# Shaping a nanobody against L-rhamnose 1-epimerase

A tryptophan on a helix marks this site on bacterial L-rhamnose 1-epimerase, an enzyme that interconverts the anomers of rhamnose. Around it lie aromatic and aliphatic side chains, an alanine-rich helix and a loop.

Target sequence: MSPRAPQRHAFVVGVRPEHRERYLDLHRAVWPQVEQTLREANITNYSIFLTGDTLFAYYEYVGDDHEADLARVAADPVSQEWWTHTDPCQRRIAEERVPGALWQPIDEIWHLS

Starting nanobody: EVQLLESGGGEVQPGGSLRLSCAASGFFTKYDLFSWYRQAPGKQREWVSVIVGEDVTFYAESVKGRFTISRDNAKNTLYLQMSSLRAEDTAVYYCAKRLYWPFSLSDEYWGQGTLVTVKP

In silico complex, binder last:
């Protein structure tokens, strides 16, 4: 019996140069309740990478209903408060596949399990 | 720019029903998150219900089982069906729209509100 493969999701956003250090500082100690909300939403292997002024995020989803779990994250008051600190450090990118969103989804073009 | 307009408020007896509507300019997408909020006199605005995408819904405990949120994409309209109304449901009801997008806030658009009065 093969294990069920997780869904893979990746995103990009800019970091504002004047807030780069604050962004890094925030992520040295992400609030425990924010982390717990992500775990309860079946999100795992979540990393944020930085190159130049570009942030790249990757996570894997192992639950049964991705949209419902993301809606629970979006509705969480502690996560919303956390984002009031991280959002001002981020910059929208020029090519918006989802108009008005900070993090923009990107395509997976190859995968090796 | 999104414009939202609530309607359907009015006076109702306890135990009665109302359906609120929220007409939106522009098209609904699968990324939309629509909410109802309410604000009673002298109280802070409180969340009532949310619909995410097509049909993922959540409700405040105080209204669960009595209120139903829905959307009609063809009419660009959000609904709140309210039943078994109580005096504590008296409030100005607001609809709001934002993106349900992971790990960030987005611009949030609000309507002007519609008054619901449940007679004591």
């Amino acid at each position: 019996m093969s294990p069920r493969a997780p869904q893979r999701h990746a995103f990009v956003v800019g970091v504002r140069p004047e807030h780069r250090e604050r962004y890094l500082d925030l992520h040295r100690a992400v609030w425990p309740q924010v982390e717990q909300t992500l775990r309860e939403a079946n999100i795992t292997n979540y990393s944020i990478f930085l190159t130049g002024d570009t942030l790249f995020a990757y996570y894997e989803y192992v639950g049964d209903d991705h949209e419902a779990d993301l809606a629970r994250v979006a509705a969480d008051p502690v996560s919303q408060e956390w984002w009031t600190h991280t959002d001002p450090c981020q910059r929208r990118i020029a090519e918006e596949r989802v108009p008005g969103a900070l993090w923009q989804p990107i395509d997976e073009i190859w995968h090796l399990s | 720019e999104v414009q939202l307009l609530e309607s359907g408020g009015g006076e109702v007896q306890p135990g009665g029903s109302l359906r609120l509507s929220c007409a939106a300019s522009g098209f609904f997408t699968k990324y939309d998150l629509f909410s109802w909020y309410r604000q009673a006199p002298g109280k802070q605005r409180e969340w009532v219900s949310v619909i995410v995408g097509e049909d993922v819904t959540f409700y405040a405990e105080s209204v669960k089982g009595r209120f139903t949120i829905s959307r009609d994409n063809a009419k660009n309209t959000l609904y709140l069906q309210m039943s078994s109304l109580r005096a504590e449901d008296t409030a100005v009801y607001y609809c709001a729209k934002r993106l349900y997008w992971p790990f960030s806030l987005s611009d949030e658009y609000w309507g002007q509100g519609t008054l619901v009065t449940v007679k004591p």

That tryptophan is Trp83, and it meets Phe103 and Leu105 in the nanobody's third binding loop, CDR3. CDR2 rests against the target helix bearing Ala68, Ala71 and Arg72, while CDR1 touches the target's Val98. Numbering is sequential along each chain and follows no antibody scheme.

All structures and outcomes here come from computation, and none from measurement. Each variant makes one replacement in the best design so far, and is carried forward only if it scores higher.

1. Tyr100Asp replaces a CDR3 tyrosine that lies against the target's Glu67 and Leu70. The variant underperforms in silico. No reliable binding pose emerges, but a plausible reason is that aspartate removes a broad packing surface and brings a negative charge near Glu67.

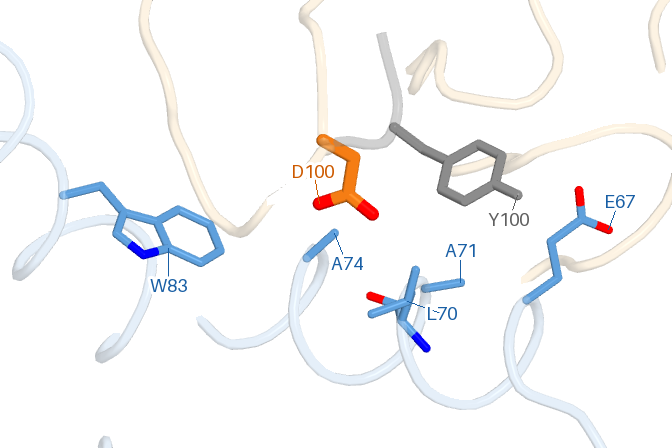
Tyr100Asp, with the old side chain in gray, the new one in orange and target residues, including Glu67 and Leu70, in blue. In every panel, a dashed line is a polar contact in that particular model; the text goes by what most predictions agree on, which may be fewer bonds.

2. Trp101Phe changes a CDR3 residue that touches the target's Phe11, Val98, Ala101, Trp103 and Pro105, and hydrogen-bonds to the Trp103 backbone. The modelled interface improves, and Phe101 is carried forward. It gives up Trp103 but keeps the other partners. Among several shifts elsewhere, the binder's Lys30 gains a salt bridge to target Glu67, and its Arg98 loses a hydrogen bond to target Ala74. The smaller ring may let the nanobody settle more comfortably.

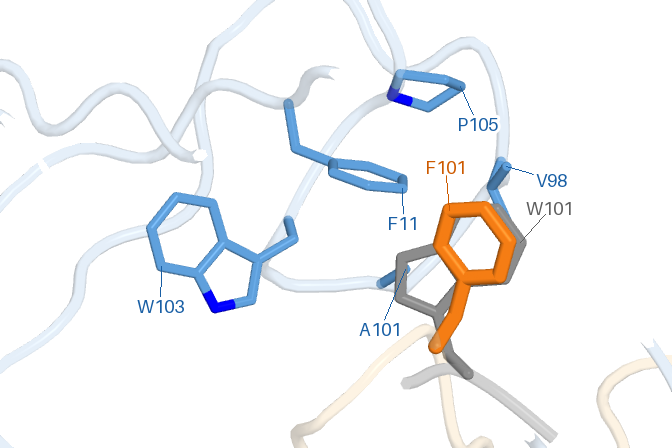
Trp101Phe among the target's Phe11, Val98, Ala101, Trp103 and Pro105.

3. Ser104Trp puts a bulky ring in place of a CDR3 serine touching the target's Leu102. It scores below the best design so far. Tryptophan adds contacts with target Asp87, Gly100 and Ala101, but the binder's Leu105 loses its backbone hydrogen bond to Asp87, and its Pro102 leaves target Trp103. The extra bulk seems to unsettle its neighbours.

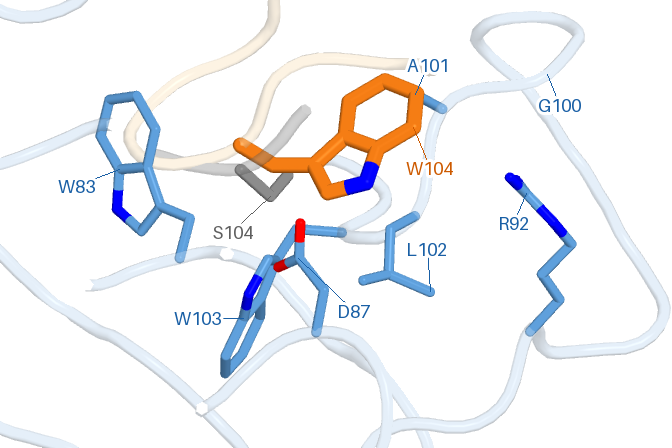
Ser104Trp beside the target's Asp87, Gly100, Ala101 and Leu102.

4. Phe101Gly removes the CDR3 ring that sits among the target's Phe11, Val98, Ala101 and Pro105. This is predicted to diminish binding sharply. The nanobody cannot be placed with confidence, probably because glycine leaves a hydrophobic patch uncovered and loosens the loop.

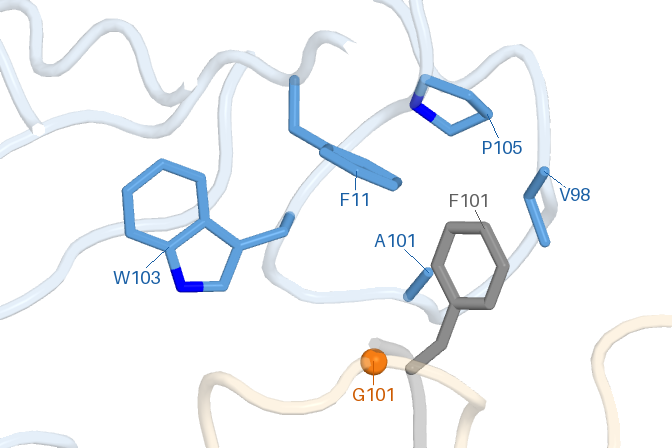
Phe101Gly with target residues Phe11, Val98, Ala101 and Pro105.

5. Pro102Leu replaces a CDR3 proline in contact with the target's Phe11, Leu70 and Trp103. The result is essentially a tie, so proline stays. Leucine keeps Phe11 and Trp103 and trades Leu70 for target Tyr59. Nearby, the binder's Phe101 picks up target Trp103 while its Tyr100 loses target Leu70, so gains and losses may cancel.

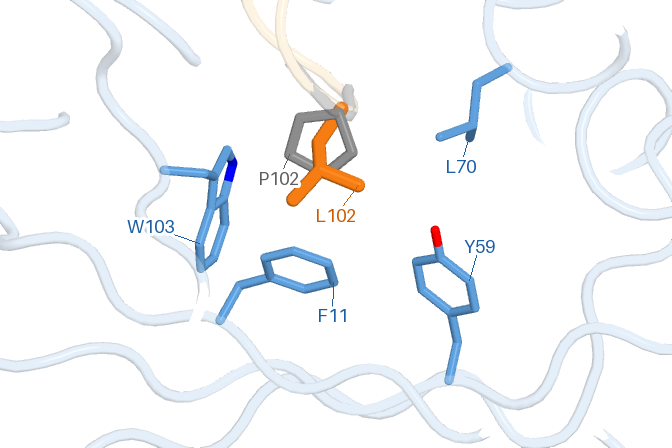
Pro102Leu near the target's Phe11, Tyr59, Leu70 and Trp103.

6. Phe103Gln alters the CDR3 residue that occupies a target pocket formed by Leu38, Ile43, Tyr46, Tyr59, Leu70, Val73 and Trp83. Its backbone also hydrogen-bonds to Trp83. The variant scores far below the best design so far and yields no dependable pose. A polar amide is probably a poor match for such an oily lining.

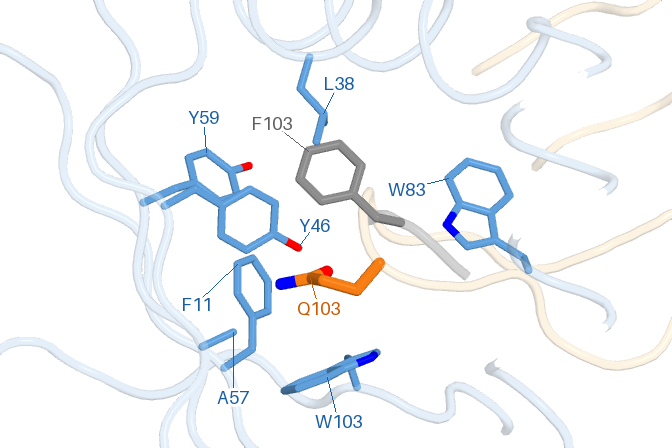
Phe103Gln with the target's Leu38, Tyr46, Tyr59 and Trp83.

7. Val52Ala trims a CDR2 side chain resting on the target's Ala71 and Ala75. The replacement is predicted to boost binding greatly, and Ala52 is kept. Alanine touches the same partners, and the binder's Tyr31 now reaches target Glu67. The contacts alone hardly explain so large a gain, though a smaller side chain may let the helix sit closer.

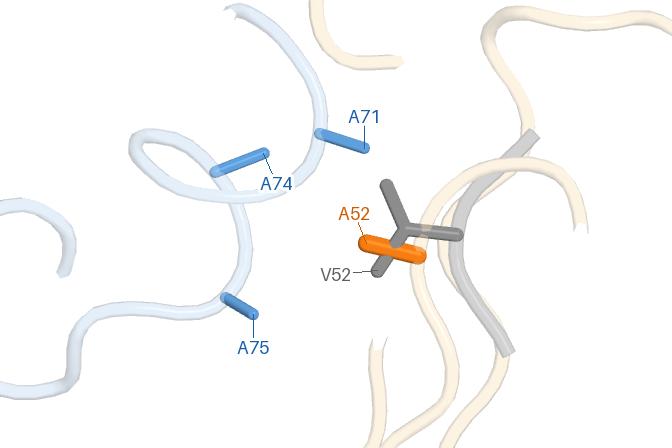
Val52Ala facing the target's Ala71, Ala74 and Ala75.

8. Phe103Ser puts a small polar residue in place of the CDR3 ring enclosed by target Leu38, Tyr46, Trp83 and the rest of their pocket. The modelled interface deteriorates severely. Serine hydrogen-bonds to Tyr46, but the pocket packing disappears and the nanobody shifts, losing contacts with target Glu67 and Ala71. The new bond apparently cannot make up for a buried ring.

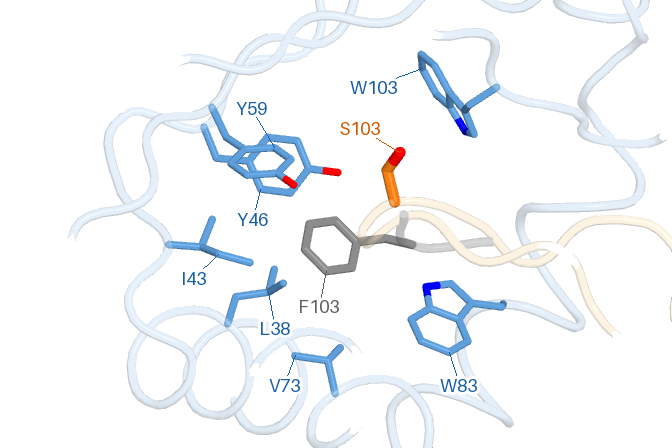
Phe103Ser among the target's Leu38, Ile43, Tyr46, Tyr59, Val73 and Trp83.

9. Tyr100Arg exchanges the CDR3 tyrosine, now lying along the target's Leu70, Ala71 and Ala74, for a positive residue. The nanobody is predicted to bind much worse, and its position is uncertain. With both charges faring poorly here, the likelier need is a ring to cover the nonpolar face of the helix.

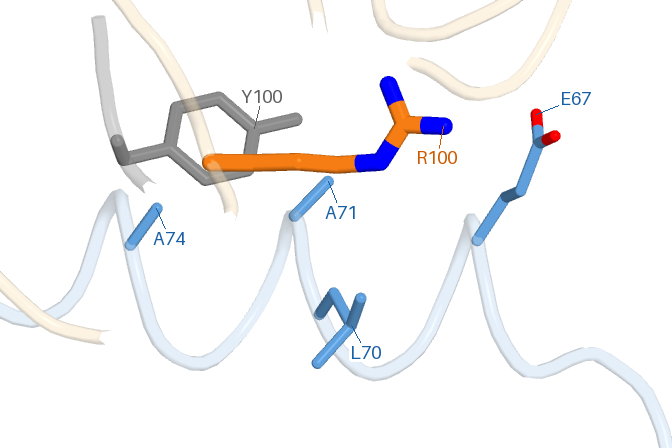
Tyr100Arg alongside the target's Glu67, Leu70, Ala71 and Ala74.

10. Leu33Ser shortens a CDR1 leucine that touches the target's Ala74. It underperforms by a wide margin in silico. Serine finds no lasting partner, and CDR2 contacts rearrange, with the binder's Ala52 losing target Ala75. Leucine may act as a hydrophobic support that positions the nanobody on the helix.

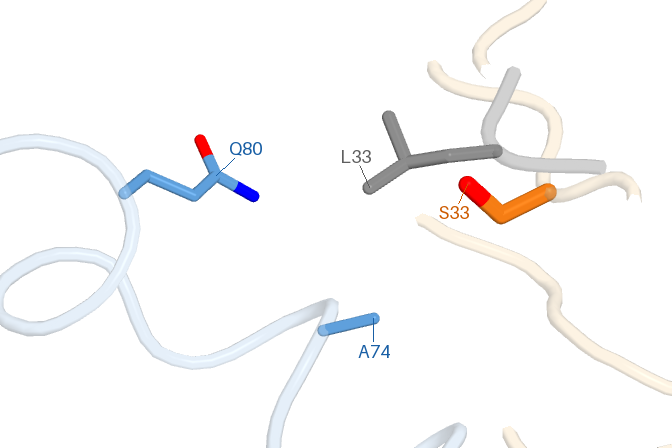
Leu33Ser near the target's Ala74 and Gln80.

11. Leu33Gln replaces the same leucine on target Ala74 with a polar residue of more similar size. This variant scores far below the best design so far. Glutamine hydrogen-bonds to the Ala74 backbone and the binder's Asp107 gains a salt bridge to target Arg92, yet binder Tyr31 and Tyr100 lose target Glu67 and Ala71, respectively. Taken with serine, this suggests that the position needs nonpolar packing.

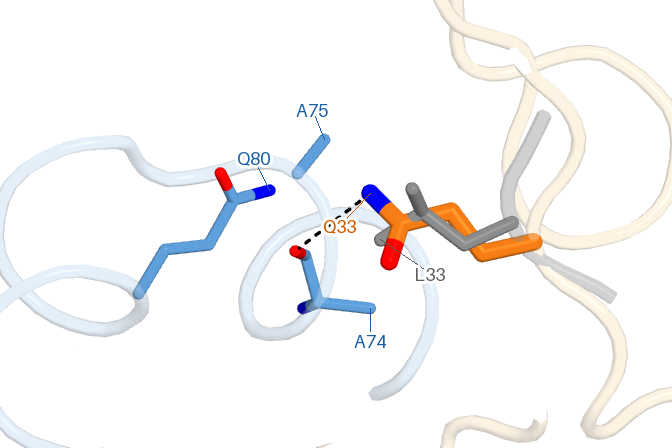
Leu33Gln with the target's Ala74, Ala75 and Gln80.

12. Pro102Ile changes the CDR3 proline, which now meets the target's Phe11, Tyr59, Leu70 and Trp103. The replacement is predicted to diminish binding. Isoleucine retains only Phe11, and the binder's Tyr100 slips off target Leu70. Since leucine is tolerated, albeit in an earlier design, the trouble may be isoleucine's branching next to the backbone.

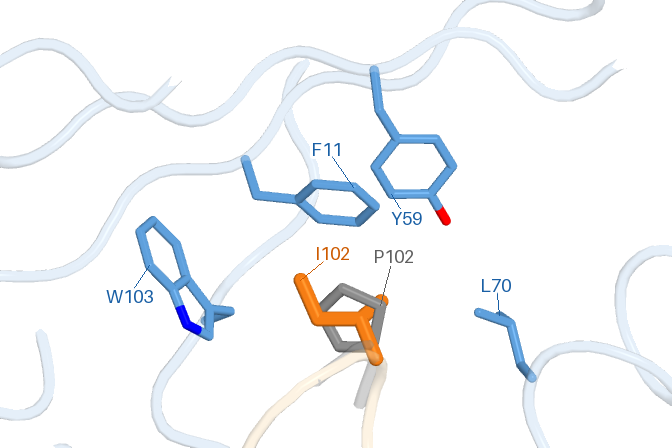
Pro102Ile beside the target's Phe11, Tyr59, Leu70 and Trp103.

13. Lys30Asn replaces the CDR1 lysine that leans on the target's Glu67 and forms a salt bridge with it. The modelled interface deteriorates. Asparagine still touches Glu67 and hydrogen-bonds to it, so the cost probably comes from losing the attraction between opposite charges.

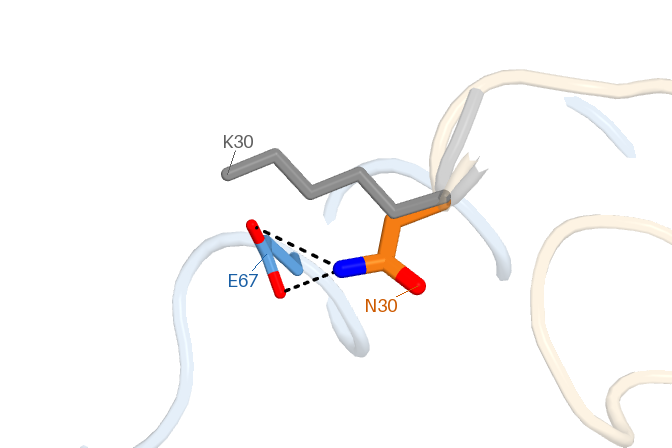
Lys30Asn opposite the target's Glu67.

14. Leu99Asn swaps a CDR3 leucine lying against the target's Gly100 for an amide of similar size. In silico, the variant underperforms. Asparagine makes no persistent contact with the target. Glycine leaves the loop backbone exposed, and leucine may cover it where asparagine prefers water.

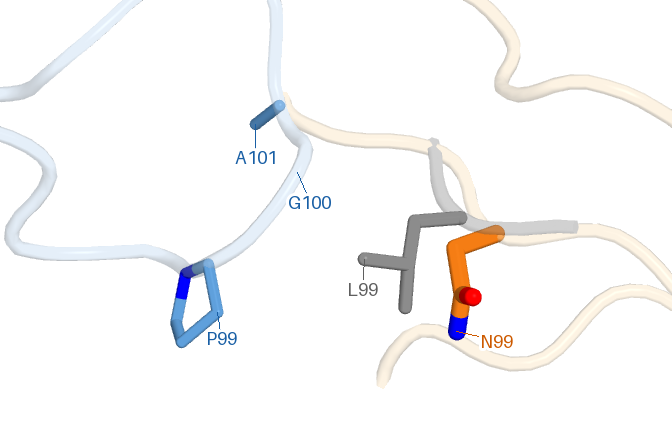
Leu99Asn next to the target's Pro99, Gly100 and Ala101.

15. Phe101Leu places an aliphatic side chain where the CDR3 ring meets target Phe11, Val98, Ala101 and Pro105. It is predicted to bind far worse. Leucine reaches the same partners, but the binder's Tyr31, Ala52 and Pro102 lose target Glu67, Ala75 and Trp103, respectively. Hydrophobicity alone seems insufficient, and the flat ring may help seat the rest of the interface.

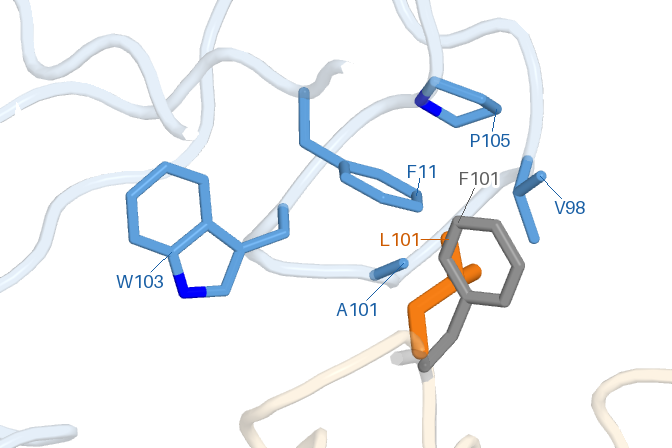
Phe101Leu among the target's Phe11, Val98, Ala101 and Pro105.

16. Phe101Trp returns the starting residue to this CDR3 position, against target Phe11, Val98, Ala101 and Pro105. The variant scores far below the best design so far. Tryptophan misses Ala101 and does not recover its earlier hydrogen bond, while the binder's Tyr31 and Ala52 again lose target Glu67 and Ala75. In line with variant 2, the larger ring appears to fit less well.

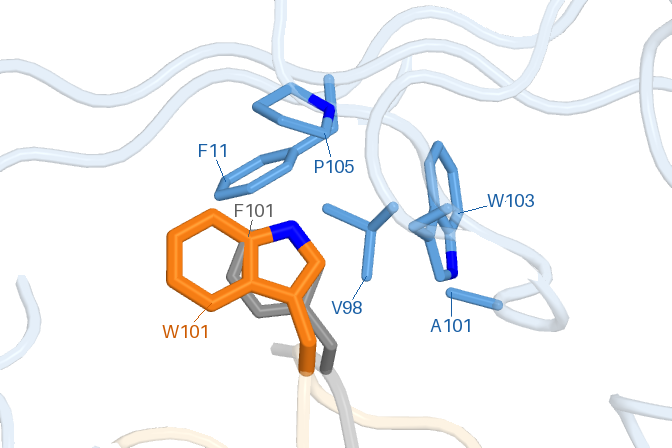
Phe101Trp with the target's Phe11, Val98, Ala101, Trp103 and Pro105.

17. Phe58Asn replaces a CDR2 ring that now touches only the target's Ala75. The variant outperforms the best design so far in silico, and Asn58 is kept. Asparagine hydrogen-bonds to the Ala75 backbone, although the binder's Ala52 loses its contact with that residue. An available backbone group probably suits a small amide better than a lightly packed ring.

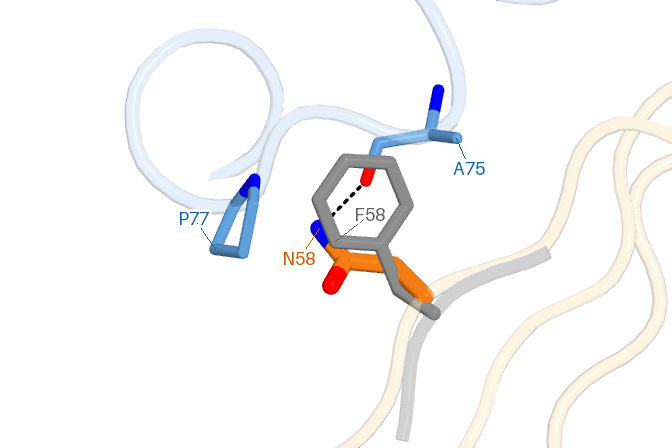
Phe58Asn near the target's Ala75 and Pro77.

The best design overall is Val52Ala + Phe58Asn + Trp101Phe. It scores far above the starting nanobody, and its interface is predicted with confidence.

Final sequence: EVQLLESGGGEVQPGGSLRLSCAASGFFTKYDLFSWYRQAPGKQREWVSVIAGEDVTNYAESVKGRFTISRDNAKNTLYLQMSSLRAEDTAVYYCAKRLYFPFSLSDEYWGQGTLVTVKP

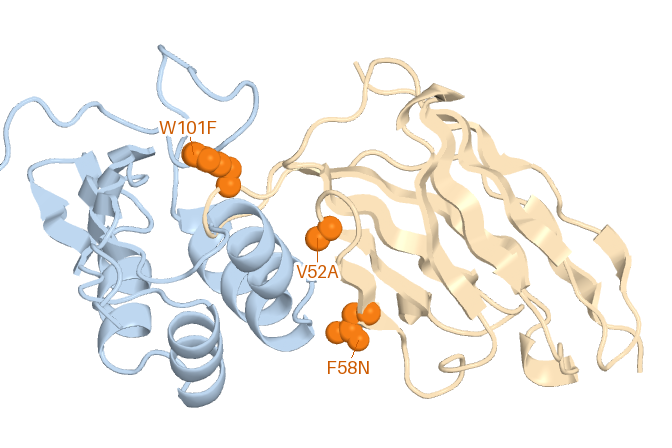
The final complex, with the target in pale blue, the binder in pale orange and the side chains from Val52Ala + Phe58Asn + Trp101Phe as orange spheres.

The predictions favor a binder built around a hydrophobic CDR3. Its Phe103 fills the pocket beside target Trp83, its Tyr100 covers the helix around target Leu70, and its Phe101 fits between target Phe11 and Val98 better than glycine, leucine or tryptophan does. Around these anchors, the binder does best with leucine at 99, proline or possibly leucine at 102, and a small serine at 104, which leaves the backbone bond from Leu105 to target Asp87 intact.

Along the target's alanine-rich helix, the models favor a binder with nonpolar Leu33, compact Ala52, Asn58 to bond with the backbone, and positive Lys30 near target Glu67. They argue against charge at binder position 100, polar residues at 33, 99 or 103, isoleucine at 102 and tryptophan's bulk at 104. A new hydrogen bond appears to help where it replaces light packing, as at 58, but does not compensate for the packing lost at 33 or 103.